# Designing a minibinder against an AlpA-family regulator

How do you grip a surface where lysines and arginines sit among aromatic and aliphatic side chains? Covering nonpolar atoms is favorable, but taking water away from a charged neighbor costs energy unless something replaces it. That is the problem facing a 93-residue minibinder against this target, an AlpA-family transcriptional regulator from Sphingomonadaceae.

Target sequence: MTDPANDRLIPLAEVMNIVGYGKTIIYRWIRQGTFPKPCHPGGSSSRWSEIEVRAWKDAQLAQREAA

Starting binder: QSATDIIVDLIASSLAGIVKELGPKGKEYRAMAKEFEKNRDEFRRSPKKLLSFTLRLIELIDKSDVPSDAADGFLYNIFVKDKYPNAFEALLQ

Co-folded model of the target and the binder:
């Protein structure tokens, strides 16, 4: 677990770089409840916690081994 | 309210917001907004033309390296929020 004081709110482009998936798949997973939801600072800006996105990625890798 | 009406309203409000947000940096969006408003009745009557326009807008947002909160909001709406994903899927038929 990284230091929460160093968490960053990242835009969609950075989310895509971290997870290696496109916009459409990411939004479908959000709709399904299986990917971290963005927050909207200032009302319309979609931003994600970098820590949450990286934790999601780590969990997917861990689940691969448990299958 | 029809899937076409739902998407027309979303596109109109989203392009207006994007153009307002970006000002001079939003030339391609402003061009699309003018095209959309000029042909609004046709888009409302033609799901195929509306789908084509919607896909062009998604692609423009996808390729743009100019940050836009309003453009990200459009993507969130069209793919995730409320009635918009179902309306968009209906156009894909």

Every structure and binding effect here is a computed guess, presumably a sensible one, rather than a measurement. Each mutant is built on and compared with the parent, meaning the best design so far. All mutations are in the binder.

## 1. L75→F

L75 sits in binder helix 4, and its contacts are unknown because the starting design cannot be placed reliably on the target. L75→F seems to enhance predicted affinity, and this mutant becomes the parent.

The complex now has a defined arrangement, with F75 against target K23 and Y27. A flat ring probably covers the lysine's hydrocarbon stem and the neighboring tyrosine better than branched leucine does.

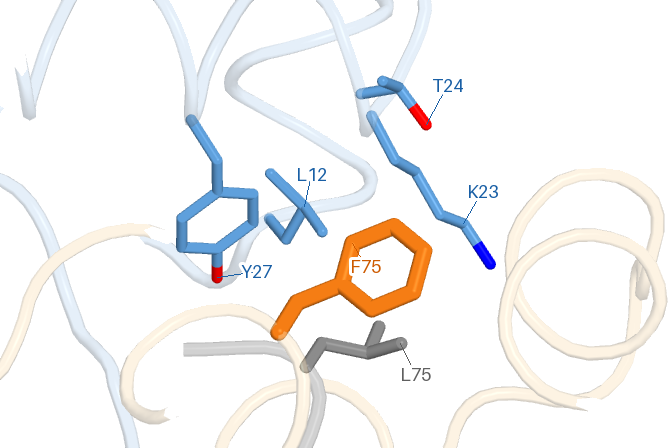
L75→F, with the old side chain in gray, the new one in orange, and target L12, K23, T24 and Y27 in blue. Only one of the repeated predictions is pictured each time, with dashes for its possible hydrogen bonds; the discussion ignores those that don't recur across predictions.

## 2. F79→Y

One turn along helix 4, F79 also rests against target Y27. With F79→Y in place, the binder appears to roughly match the parent in predicted binding, so the parent stays.

Y79 keeps the same contact. The shared ring presumably does the work, and the hydroxyl adds little.

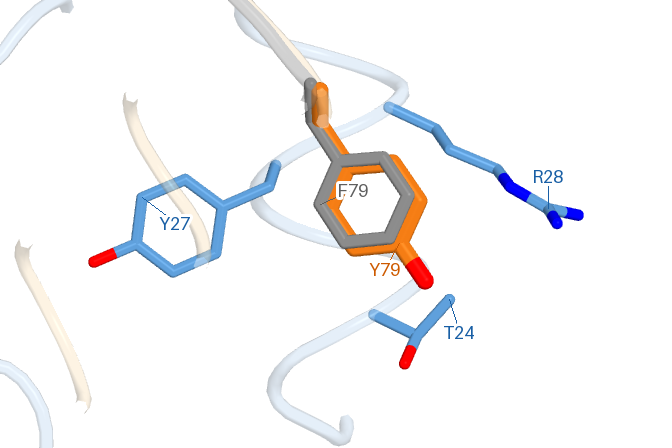
F79→Y beside target T24, Y27 and R28.

## 3. I61→L

I61, in helix 3, hydrogen bonds through its backbone to target K23. Computationally, the binder carrying I61→L binds unfavorably compared with the parent.

No dependable complex emerges. A backbone bond does not explain a preference between isomeric side chains, though isoleucine's shape may help position this part of the helix.

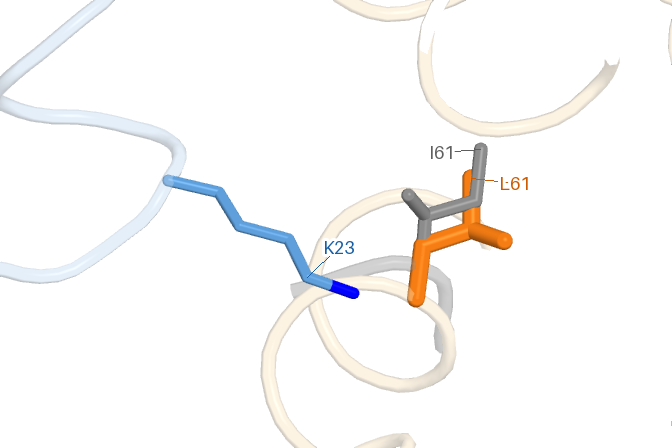
I61→L near target K23.

## 4. S64→R

S64, in the loop after helix 3, also offers its backbone to target K23. If S64→R is tested, it is expected to come out behind the parent.

The binder's placement becomes uncertain. Arginine might disturb the loop or bring unwelcome positive charge toward a basic surface.

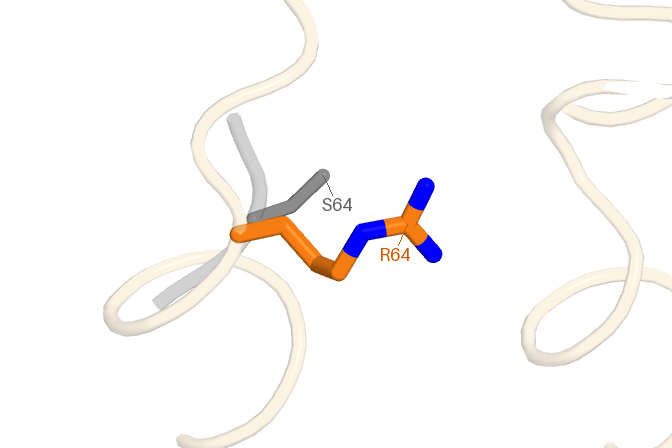
S64→R, with no target residue close enough to be drawn.

## 5. D69→A/F75→M/F79→L/V80→A

In helix 4, D69 hydrogen bonds to target S45 and forms a salt bridge with target R47, while F75 and F79 share target Y27. V80, in the following loop, touches target I30. This combination, when compared with the parent, produces much looser predicted binding.

No reliable binding mode remains. Removing a carboxylate and two rings while shrinking the valine plausibly erodes both polar pairing and packing, but the blame cannot be apportioned.

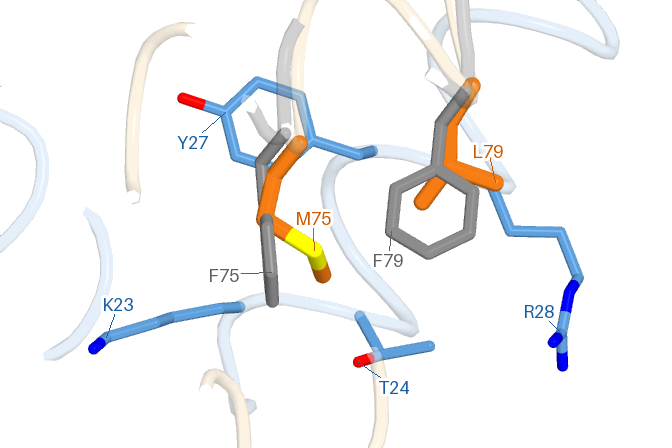
F75→M/F79→L with target K23, T24, Y27 and R28.

## 6. F75→A

Here F75, which lies against target K23 and Y27, changes alone. Seemingly, the F75→A variant's modelled affinity for the target is far lower than the parent's.

The binder has no settled position. A methyl group probably cannot reach the surface the ring covers, consistent with leucine also falling short.

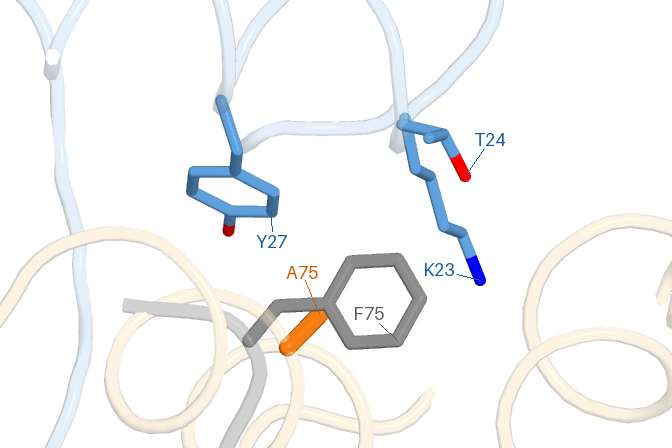
F75→A opposite target K23, T24 and Y27.

## 7. F75→H

Histidine puts a different aromatic ring where F75 meets target K23 and Y27. F75→H seems to diminish predicted affinity, though less severely than alanine.

The complex is too uncertain to read contacts from. Histidine may retain some benefit of a flat ring while being too small and polar to replace phenylalanine.

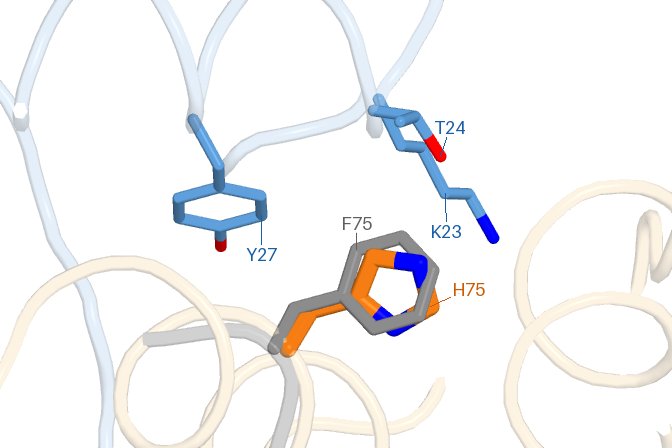
F75→H alongside target K23, T24 and Y27.

## 8. F75→Y

Tyrosine keeps the six-membered ring that contacts target K23 and Y27 and adds a hydroxyl. With F75→Y in place, the modelled binder appears to underperform the parent by a wide margin.

Again there is no trustworthy arrangement. The hydroxyl may lack room or a hydrogen-bonding partner. The same substitution is about neutral at binder position 79, so whether a mutation is conservative depends on its surroundings.

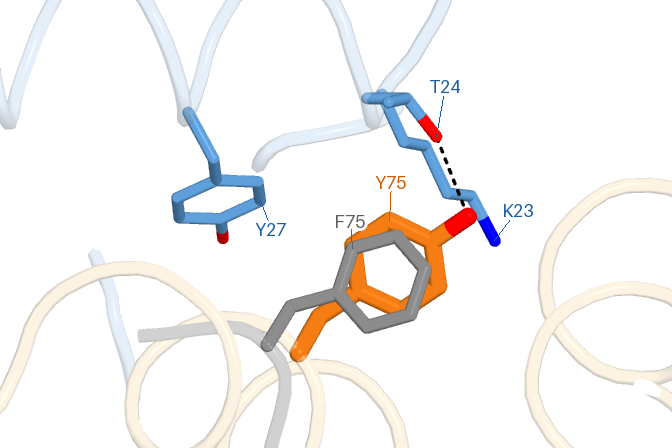
F75→Y with target K23, T24 and Y27.

## 9. D62→V

D62, in helix 3, hydrogen bonds to target T24. Computationally, the binder carrying D62→V binds very unfavorably compared with the parent.

The mutant cannot be positioned with confidence. Valine's side chain can neither accept a hydrogen bond nor complement the target's positive charge, and either loss could matter.

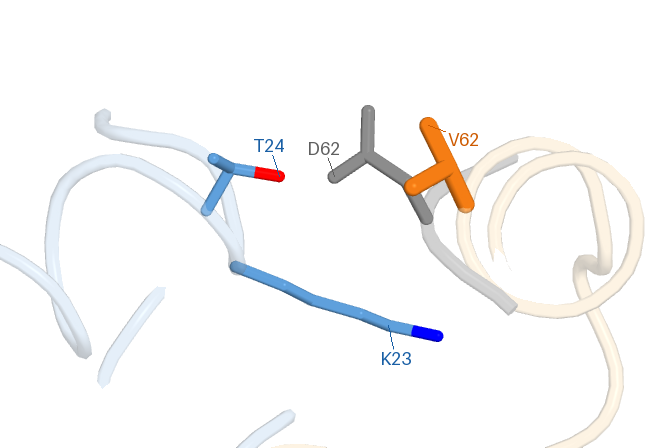
D62→V near target K23 and T24.

## 10. D69→Y

D69 nestles against target S45, hydrogen bonds to it and pairs with target R47. If D69→Y is tested, the prediction is that it comes out far behind the parent.

The interface is no longer well defined. A bulky neutral ring is probably a poor substitute for a compact carboxylate that serves both a hydroxyl and a guanidinium group.

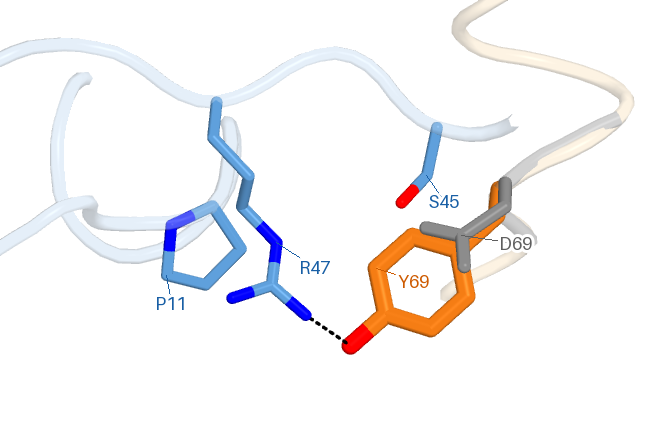
D69→Y with target P11, S45 and R47.

## 11. D62→Q/D72→L/F75→V/Y76→H

D62 bonds to target T24, and F75 covers target K23 and Y27. In helix 4, D72 touches target L12 and makes a backbone hydrogen bond to target Y27, while Y76 lies against target Y27, P38 and H40. Together these mutations produce far looser computed binding than the parent's.

No credible complex results. The single mutants make positions 62 and 75 likely suspects, so little can be concluded about 72 or 76.

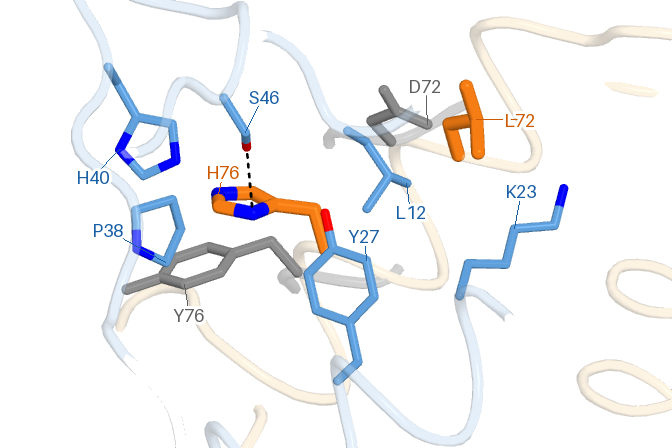
D72→L/Y76→H among target L12, K23, Y27, P38, H40 and S46.

## 12. P85→F

P85, in helix 5, leans on target R31. Seemingly, the P85→F variant's predicted affinity is much higher than the parent's. It becomes the parent, carrying both F75 and F85.

F85 still contacts target R31, which now also gains a hydrogen bond from the binder's V80 backbone and a salt bridge with binder D82. The backbone bond from binder D72 to target Y27 disappears. Phenylalanine plausibly gives the arginine a broader face to lie on, and removing proline may also let the nearby backbone adjust.

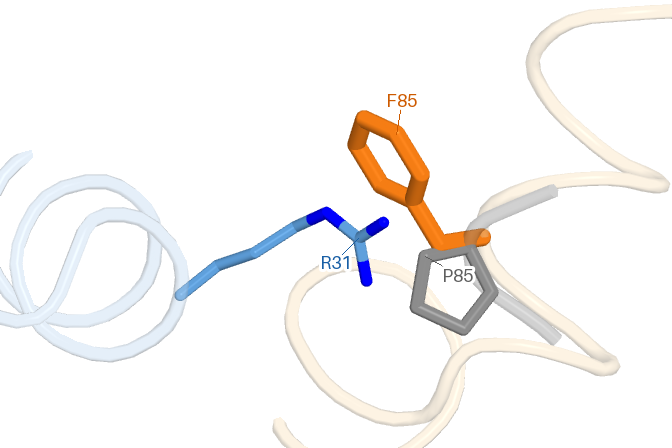
P85→F beside target R31.

## 13. D69→Q/Y76→W/V80→L/N86→D

D69 engages target S45 and R47, and Y76 contacts target Y27, P38 and H40. V80 touches target Y27 and I30 and bonds to target R31, which N86 in helix 5 only grazes. The combination seems to diminish predicted affinity sharply.

Q69 still touches target S45 but loses the hydrogen bond and salt bridge. W76 gives up target Y27, and binder D72 leaves target L12. L80 packs against target Y27, I30 and R31, while D86 stays marginal. New bonds from binder D62 to the target backbone at K23 and T24 do not compensate. Losing the carboxylate at 69 is a plausible cause, given mutant 10, but is not isolated here.

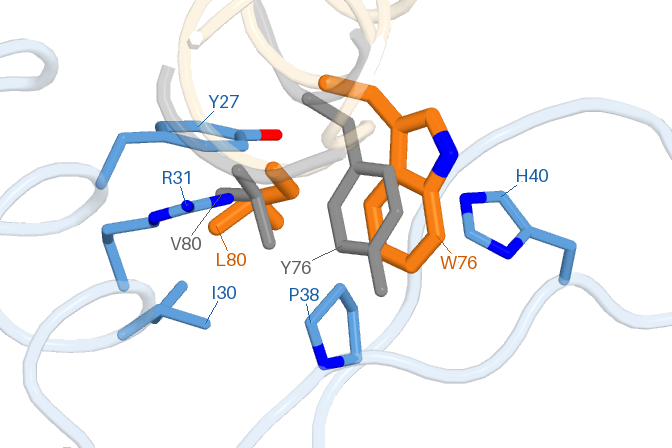
Y76→W/V80→L with target Y27, I30, R31, P38 and H40.

## 14. T4→A/L51→A/G73→N/K81→D

T4, L51 and G73, in helices 1, 3 and 4 respectively, make no persistent contact with the target, and loop residue K81 just brushes target R31. With these mutations in place, the binder appears to outbind the parent in the prediction. All four are carried forward.

N73 hydrogen bonds to the backbone of target S44, while binder Y76 loses contact with target H40. The alanines remain off the interface and D81 stays peripheral. The new bond may help, as may swapping positive charge for negative near an arginine or replacing a flexible glycine in a helix. No mutant separates these effects.

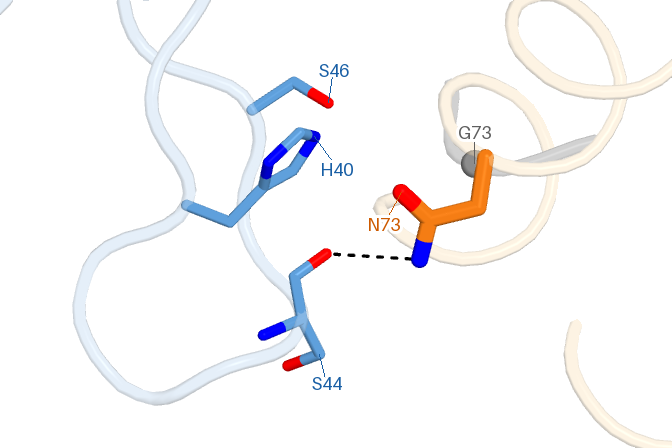
G73→N near target H40, S44 and S46.

## 15. F75→D

In this parent, F75 spans target K23, T24 and Y27. Computationally, the binder carrying F75→D binds far less favorably than the parent.

D75 still touches target K23 and Y27, and both it and binder D62 form salt bridges with that lysine. Binder N73 and Y76 gain packing on target S44 and H40, respectively. However, the binder's I61 and S64 backbones release the lysine, and D62 loses its bond to target T24. Exposed ion pairs apparently cannot repay the loss of the ring and the surrounding hydrogen bonds.

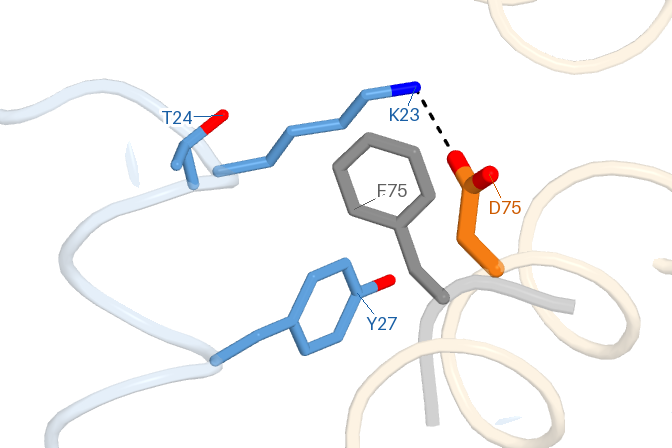
F75→D facing target K23, T24 and Y27.

## 16. I61→V/A71→G/N73→G/F75→L

I61 bonds to target K23, N73 bonds to target S44, and F75 covers target K23, T24 and Y27. A71, in helix 4, has no lasting target contact. This set, which restores the starting residues at 73 and 75, produces much looser predicted binding than the parent's.

V61 keeps its backbone bond, but G73 scarcely reaches target S44 and L75 misses target T24. Binder S64 loses its bond to target K23, and V80 its packing on target R31, although D72 regains its bond to target Y27 and Y76 its contact with target H40. Reduced packing and two helix-loosening glycines could both contribute.

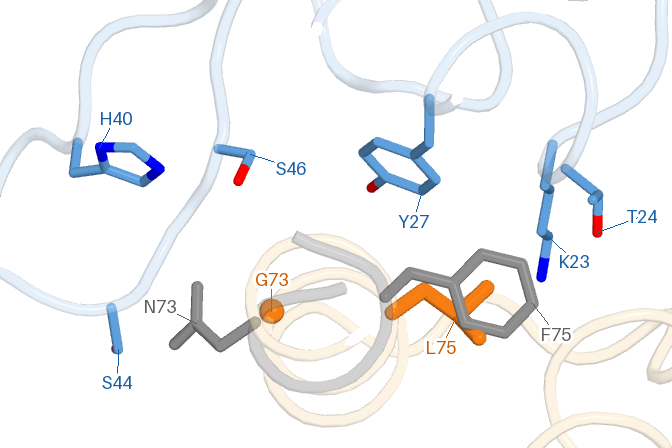
N73→G/F75→L with target K23, T24, Y27, H40, S44 and S46.

## 17. D72→M

D72 now makes only glancing contact with target L12, Y27 and S46. If D72→M is tested, it is predicted to come out behind the parent.

M72 settles against target L12 and Y27, and binder D62 adds a backbone bond to target K23, so the contacts do not explain the decline. Perhaps negative charge near this basic surface is worth more than the added packing.

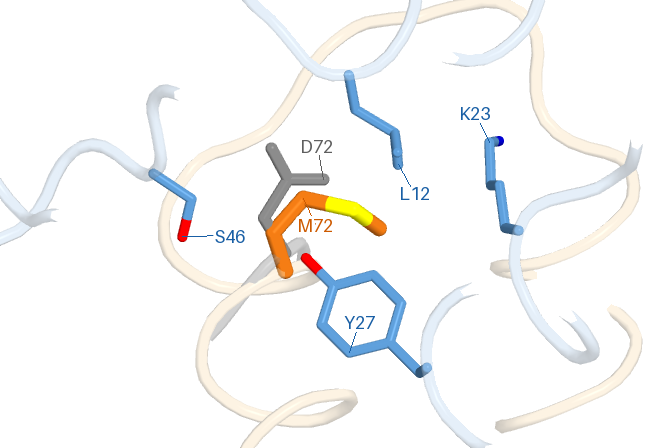
D72→M among target L12, K23, Y27 and S46.

## 18. D82→E

D82, in helix 5, forms a salt bridge with target R31. Seemingly, the D82→E variant's computed affinity is lower than the parent's.

E82 keeps the bridge, leaving no obvious cause. The longer side chain may cost more flexibility to hold in place.

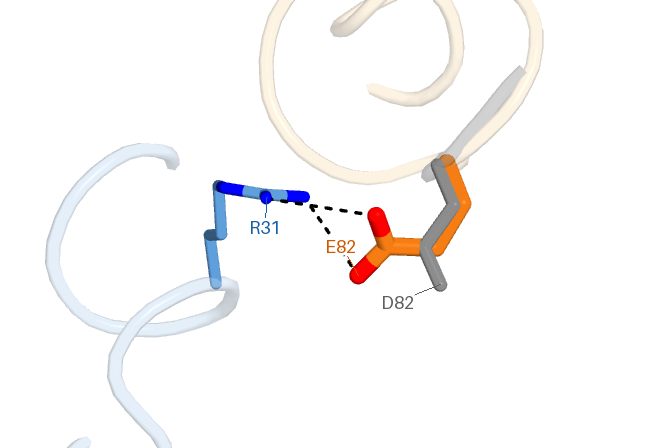
D82→E beside target R31.

## What this target wants from a binder

The best design overall is mutant 14, which carries T4→A/L51→A/G73→N/L75→F/K81→D/P85→F and is predicted to bind far better than the start.

Final binder: QSAADIIVDLIASSLAGIVKELGPKGKEYRAMAKEFEKNRDEFRRSPKKLASFTLRLIELIDKSDVPSDAADNFFYNIFVDDKYFNAFEALLQ

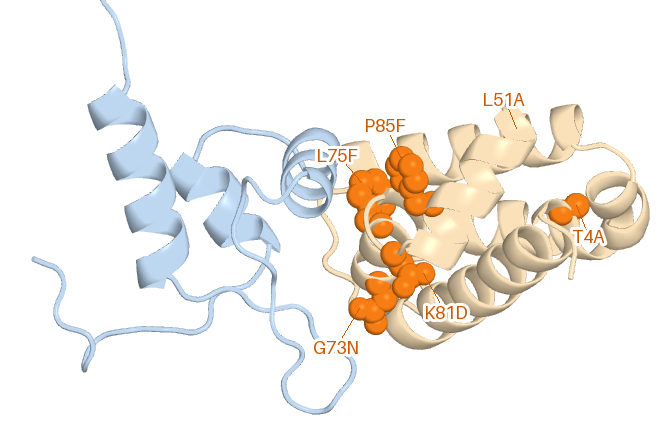
The final complex, with the target in pale blue, the binder in pale orange and side chains that differ from the start as orange spheres.

The predictions favor an aromatic center, with binder F75, Y76 and F79 gathered around target Y27 and V80 extending the packing to target I30 and R31. Position 75 prefers phenylalanine to every alternative tried, whereas 79 also accepts tyrosine. Target R31 is best served by phenylalanine at binder position 85, aspartate at 82 and the backbone of 80.

Around that center, they favor short polar side chains: binder D62 for target T24, D69 for target S45 and R47, and, less certainly, N73 for the backbone of target S44. Binder I61 and S64, whose backbones hold target K23, are worth keeping too.

They argue against replacing the aspartates at 62, 69 or 72 with hydrophobic residues, lengthening the one at 82, or making position 75 smaller or more polar. An extra salt bridge or packing contact does not by itself mean tighter predicted binding, so check what the mutation gives up to make it.